An asparagine near the start of a helix, with both side chain and backbone available for hydrogen bonds, marks this site on methylglyoxal synthase from Clostridioides difficile. Beside it lies a patch of glycines and hydrophobic residues, bordered by glutamates.

Target sequence: MNIALVAHDQMKNTMVGFCIGYESILKKYGLYATGTTGKRIMDETELNINRLASGPLGGDQQIGSLIVTQEIDLVIFLRDPLTSQAHETDIQALIRLCDVYHVPIATNLASAEIFIKALDRGELSWREVRKSKSQRI

Starting design, a 66-residue minibinder: MSEREEFERIARRLFRIAERIVEAMEKNGDKEAKRFLRVIRRAAREGEGDYITLAVLALLFLRAQR

This is the structural model for those sequences.
């Protein structure tokens, strides 16, 4: 089970704080992050992050590719709810992929906590069965 | 005083309350609270100025410890 961690510039410290608080859960799973966010998480935690390209260099597209190939099981995407909509098309594109491929996506801290706790309880295990059956065809 | 300015003042007060709770945990030797406190203070200084978000983050941190 793998988690993608995405934070736009104004939310990177918030993502790091979330990862500190939930490190005991997160360390059980494969973690992907864009390069800058991944570096900052690893600077403050003992989590192992698969660092993708930075957002401007195609990191969001790399996450989208992993969603399509069923390699991401949960997305946590934090953005500043009070600032301009400069990156709104990128967010909507990622949400659309999550909808098509039935990947849970959390776009705020409260949803992220609910989803990582559900993952830790095994409530996303149906994804492993689905992927196994699809590969048999 | 606008409603926005009053909301921001209330949000800053909420963040300071949450900050004091985490600080008490740090003073009791909680190493995760120490790292967390450093990170939320950096967020506040760098103009991640949504104090509601910072207060929620601290609340979730406290819940994750229990």
């Amino acid at each position: 089970m793998n988690i993608a961690l995405v934070a736009h510039d104004q939310m990177k410290n918030t993502m790091v704080g979330f990862c500190i608080g939930y490190e005991s859960i997160l360390k059980k799973y494969g973690l992907y992050a864009t390069g800058t966010t991944g570096k900052r998480i690893m600077d403050e935690t003992e989590l192992n992050i698969n660092r993708l390209a930075s957002g401007p260099l195609g990191g969001d597209q790399q996450i989208g590719s992993l969603i399509v190939t069923q390699e991401i099981d949960l997305v946590i995407f934090l953005r500043d709810p009070l600032t301009s909509q400069a990156h709104e098309t990128d967010i909507q594109a990622l949400i659309r992929l999550c909808d098509v491929y039935h990947v849970p996506i959390a776009t705020n801290l409260a949803s992220a906590e609910i989803f990582i706790k559900a993952l830790d309880r095994g409530e996303l295990s149906w994804r492993e069965v689905r992927k196994s059956k699809s590969q048999r065809i | 005083m606008s409603e926005r300015e009053e909301f921001e003042r209330i949000a800053r007060r909420l963040f300071r309350i949450a900050e004091r709770i985490v600080e008490a945990m740090e003073k009791n030797g909680d190493k995760e609270a120490k790292r967390f406190l450093r990170v939320i203070r950096r967020a506040a200084r760098e103009g991640e100025g949504d104090y509601i978000t910072l207060a929620v983050l601290a609340l979730l941190f406290l819940r994750a410890q229990r």

All structures and binding outcomes here come from computation, and none has been measured. Mutations are always in the binder, and each variant is compared with the baseline, the best design so far.

Q: The binder's loop residue Glu48 touches target Gln10 and hydrogen-bonds to target Asn13 and Thr14, while its Ala64, in helix 3, meets target Tyr22. With histidine in place of Glu48 and tyrosine in place of Ala64, is binding poorer, as my colleague thinks?

A: Yes, it is predicted to be poorer, and the starting design remains the baseline. No reliable bound arrangement emerges. Lost hydrogen bonds or crowding by tyrosine could be responsible.

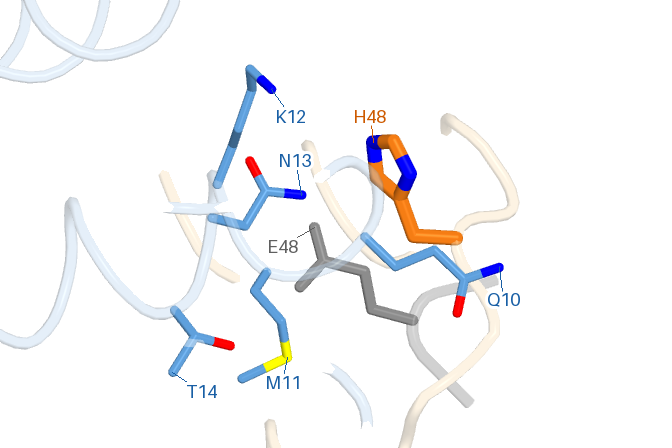
Histidine (orange, new) in place of Glu48 (gray, old), with target residues Gln10 to Thr14 in blue. These views use one predicted model apiece and draw its polar contacts as dashes; some don't hold up in repeat predictions, and the text doesn't count them.

Q: Binder Arg42, in helix 2, touches target Asn13 and pairs with target Glu44; binder Arg63, in helix 3, pairs with target Glu113. What is the verdict on histidine in place of Arg42 and serine in place of Arg63?

A: Unfavorable: modelled binding is weaker, so the baseline stands. The binder's placement becomes uncertain. Each arginine also lies near a positive target residue, but giving up two salt bridges probably outweighs any relief from repulsion.

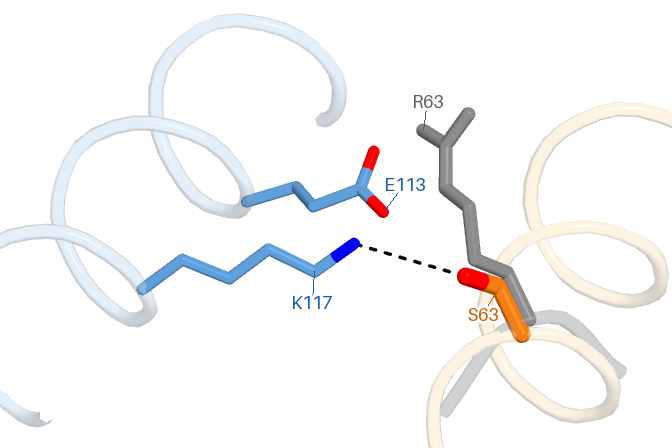
Serine in place of Arg63, with target Glu113 and Lys117.

Q: In binder helix 2, Ala43 rests against target Asn13 and Glu46 hydrogen-bonds to it. Would you expect glycine in place of Ala43 and threonine in place of Glu46 to help?

A: No, predicted engagement is about the same, and neither is kept. Glycine only grazes target Asn13, and threonine makes no lasting contact. Binder Val39 loses some packing, but new contacts may compensate, including a backbone hydrogen bond between binder Gly49 and target Gln10.

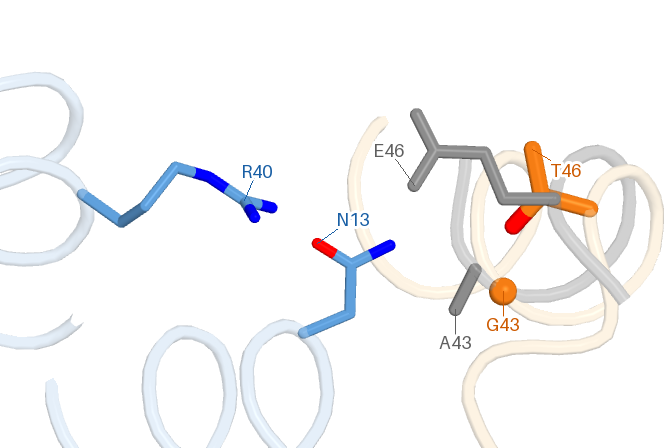
Threonine in place of Glu46 and glycine in place of Ala43, with target Asn13 and Arg40.

Q: Binder Arg4, in helix 1, has no stable target contact; binder Leu60, in helix 3, lies against target Leu109 and Glu113. Is phenylalanine in place of Arg4, with isoleucine in place of Leu60, a help, a hindrance or neither?

A: A predicted help, and both enter the baseline. Isoleucine keeps the old contacts and adds target Phe18 and Tyr22, while phenylalanine brushes target Leu82. Isoleucine's branching may fit the aromatic patch better, though either mutation could supply the gain.

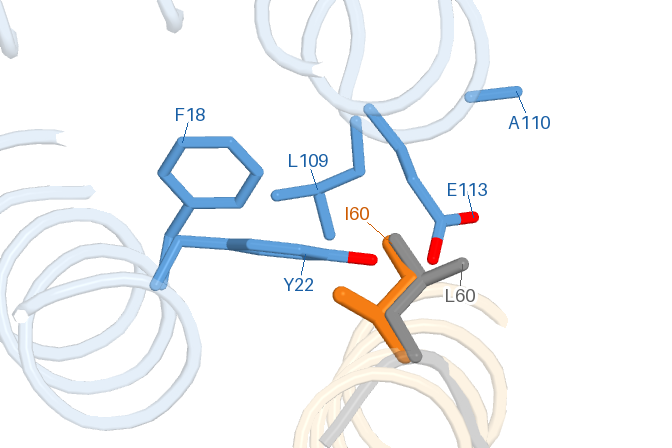
Isoleucine in place of Leu60, with target Phe18, Tyr22, Leu109 and Glu113.

Q: Binder Glu48 hydrogen-bonds to the target backbone from Lys12 to Thr14; binder Leu57, in helix 3, covers target Thr14, Gly17, Phe18 and Leu109. With methionine in place of Glu48 and valine in place of Leu57, does binding suffer, as my colleague suspects?

A: Yes, computed binding is far weaker, and both are dropped. No dependable complex is predicted. Methionine cannot reproduce those hydrogen bonds and valine has less reach, so either may contribute.

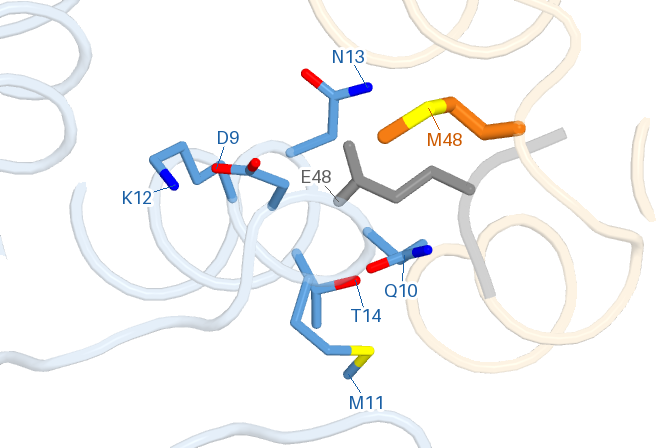
Methionine in place of Glu48, with target Asp9 to Thr14.

Q: Asp50, in the binder's loop, leans on target Leu82. What is the verdict on asparagine in place of Asp50?

A: Favorable: predicted binding is far stronger, and this becomes the baseline. Asparagine scarcely reaches target Leu82, so packing does not explain the gain. The aspartate lies near target Asp80 in the starting design, which suggests that removing its charge eases repulsion.

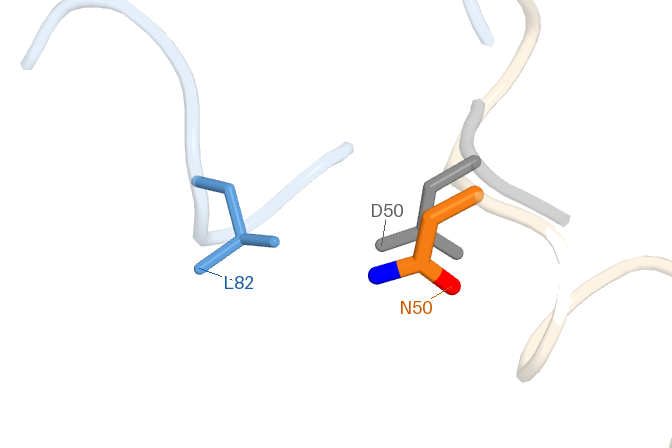
Asparagine in place of Asp50, with target Leu82.

Q: Binder Val39, in helix 2, sits among target Asn13, Val16, Ile20 and Glu44; binder Ile60 meets target Phe18, Tyr22, Leu109 and Glu113. Should phenylalanine in place of Val39 and methionine in place of Ile60 help?

A: No, they are expected to hinder engagement greatly, and the baseline stays. Both keep the old partners, while target Gly17 now touches the new ring instead of binder Phe36. The ring may crowd the interface, or flexible methionine may fit less snugly.

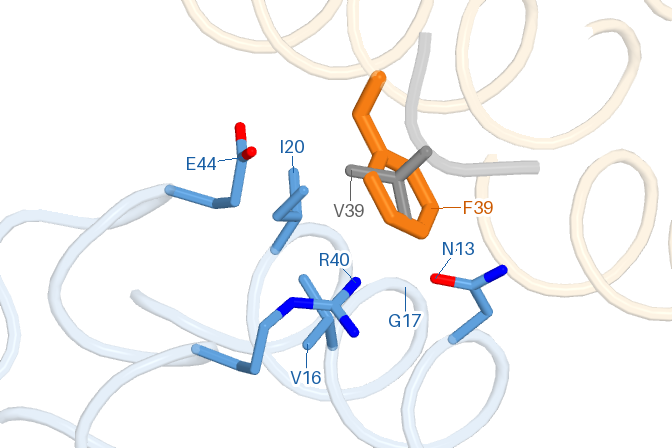
Phenylalanine in place of Val39, with target Asn13, Val16, Gly17, Ile20 and Glu44.

Q: Binder Ala18, in helix 1, makes no lasting target contact, whereas binder Glu48 bonds to target Asn13 and Thr14. Does leucine in place of Ala18, with threonine in place of Glu48, help, hinder or do neither?

A: It hinders modelled binding, so neither mutation is retained. Threonine touches only target Gln10, without hydrogen bonds. That loss may matter, but leucine, still without a target contact, could also disturb the binder's fold.

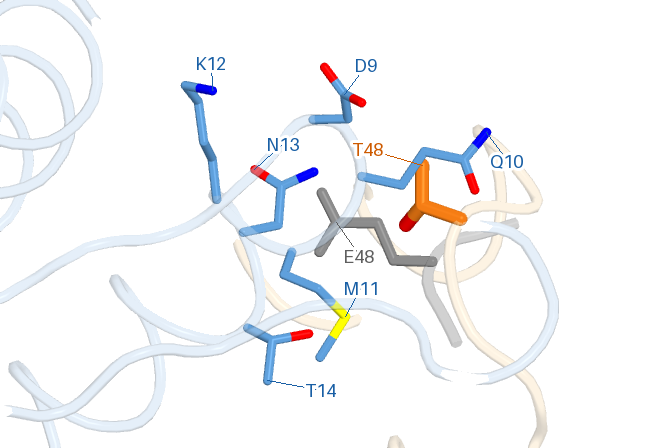
Threonine in place of Glu48, with target Asp9 to Thr14.

Q: Binder Glu26, in helix 1, has no regular target partner, and binder Val56, in helix 3, rests on target Leu109. With alanine in place of Glu26 and threonine in place of Val56, is binding poorer, as my colleague believes?

A: No, it is predicted to be stronger, and both carry forward. Threonine still meets target Leu109 and alanine gains no partner, so the contacts leave the improvement unexplained.

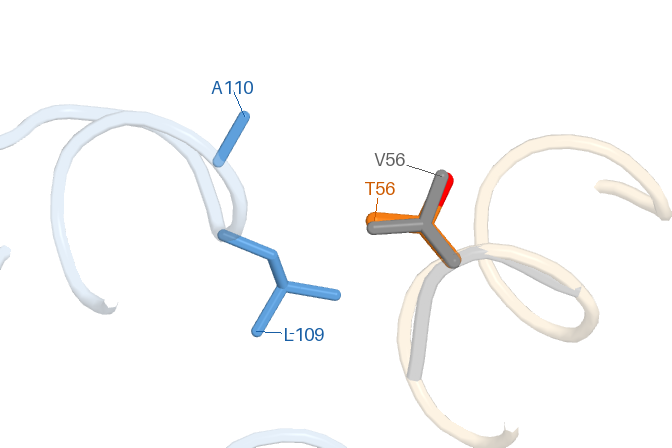
Threonine in place of Val56, with target Leu109 and Ala110.

Q: In the binder's loop, Glu48 bonds to target Asn13 and Thr14, while its neighbor Gly49 skims target Gln10, Met11 and Asp80. What is the verdict on serine in place of Glu48 and alanine in place of Gly49?

A: Unfavorable: computed binding weakens, and the baseline holds. Serine touches target Gln10 and bonds to target Asn13, while alanine grazes target Thr14. The loop may miss the glutamate's bonds or the glycine's flexibility; this variant cannot separate them.

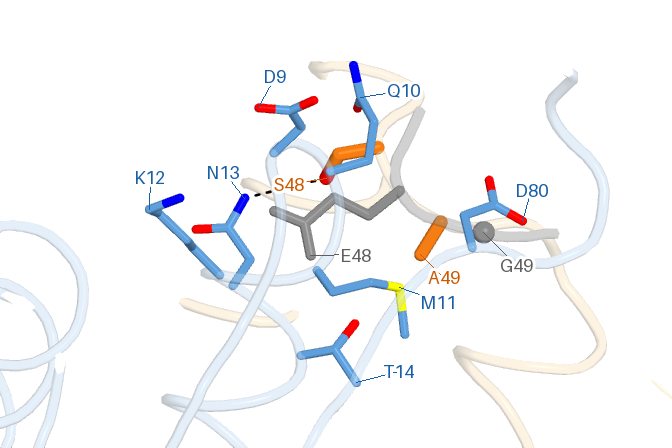
Serine in place of Glu48 and alanine in place of Gly49, with target Asp9 to Thr14 and Asp80.

Q: Besides its hydrogen bonds, binder Glu48 lies along target Gln10, Met11 and Asn13. Would you expect aspartate in place of Glu48 to help?

A: No, it is predicted to hinder slightly and is set aside. Aspartate preserves the charge and hydrogen bonds but loses target Met11, and binder Phe4 slips off target Leu82. The shorter side chain may shift the loop a little.

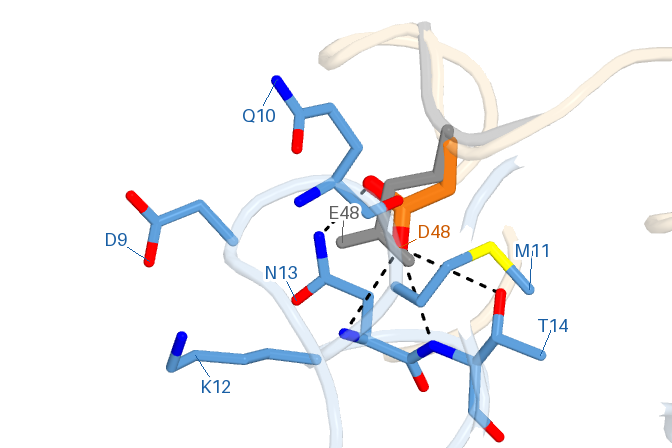
Aspartate in place of Glu48, with target Asp9 to Thr14.

Q: Binder Phe7, in helix 1, lacks a stable target contact, and binder Glu32, in helix 2, just reaches target Ile20. Is alanine in place of each a help, a hindrance or neither?

A: A help to modelled binding, and both join the baseline. Contacts at these positions are unchanged, though binder Gln65 gains a hydrogen bond to the backbone of target Gly21. Removing a negative charge near target Glu23 may contribute, but neither mutation is tested alone.

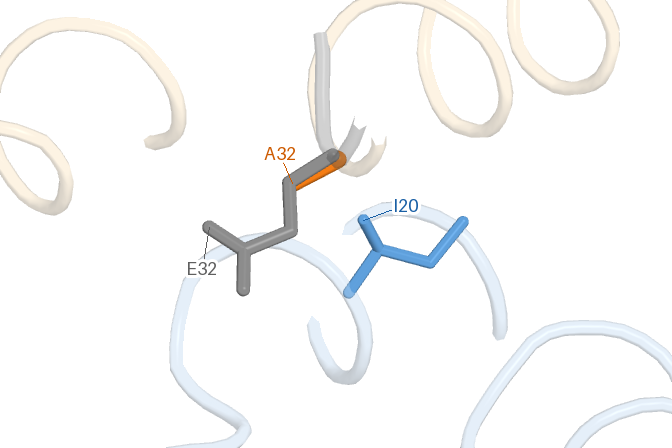
Alanine in place of Glu32, with target Ile20.

Q: Binder Ala43 now only brushes target Asn13, and binder Thr56 rests on target Leu109. With threonine in place of Ala43 and lysine in place of Thr56, does binding decline, as my colleague thinks?

A: Yes, predicted binding falls sharply, and both are discarded. Threonine presses against target Asn13, which loses its packing with binder Val39 and Arg42, while lysine hardly meets target Leu109. Crowding at the asparagine and a charge beside the leucine are both plausible causes.

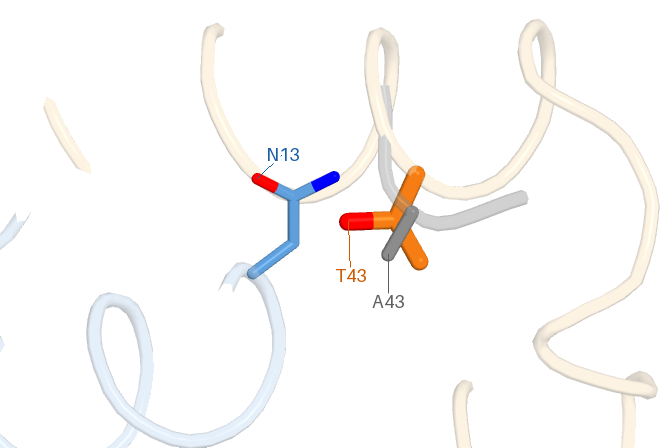
Threonine in place of Ala43, with target Asn13.

Q: Binder Glu48 still bonds to the side chains and backbone of target Asn13 and Thr14. What is the verdict on serine in place of Glu48, by itself?

A: Indifferent: computed binding shows no real change, and glutamate stays. Serine bonds to target Asn13 and the backbone of target Gln10, perhaps an adequate substitute. This casts suspicion on the alanine in place of Gly49 in the earlier pair, although the baseline has since changed.

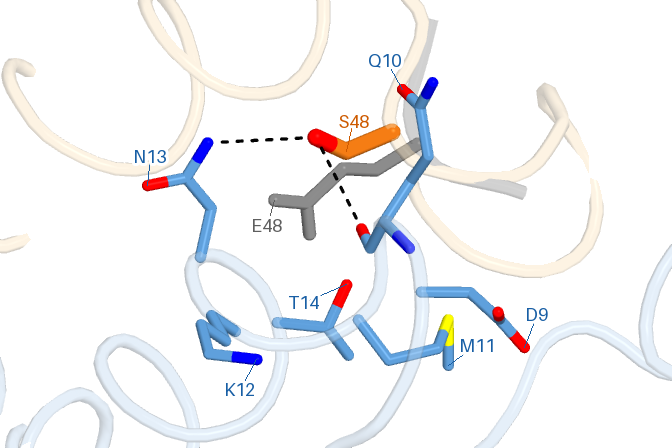
Serine in place of Glu48, with target Asp9 to Thr14.

The best design overall, predicted to bind far better than the start: MSEFEEAERIARRLFRIAERIVEAMAKNGDKAAKRFLRVIRRAAREGEGNYITLATLALIFLRAQR

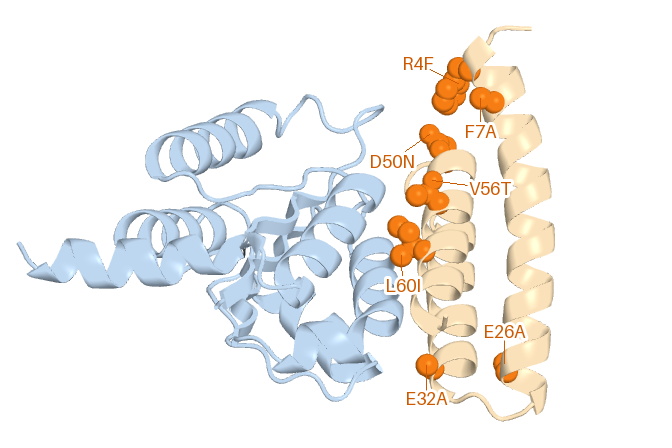
The final complex, with the target pale blue, the binder pale orange and side chains that differ from the start as orange spheres.

This binder carries Phe4, Ala7, Ala26, Ala32, Asn50, Thr56 and Ile60. Only Asn50 is tested alone, and the predictions strongly favor its neutral amide over aspartate.

They also favor a hydrophobic center, with binder Val39, Leu57 and Ile60 covering target Val16, Phe18, Ile20, Tyr22 and Leu109. Around it, binder Arg35, Arg38, Arg42 and Arg63 pair with the target's glutamates. Binder position 48 does best with a side chain that hydrogen-bonds to target Asn13: glutamate or serine, with aspartate slightly behind.

On the less certain evidence of paired mutations, the predictions discourage extra bulk at binder positions 39, 43 and 64, lysine at 56, a shorter side chain at 57, methionine at 48 or 60, and the loss of Gly49 or the salt-bridging Arg42 and Arg63.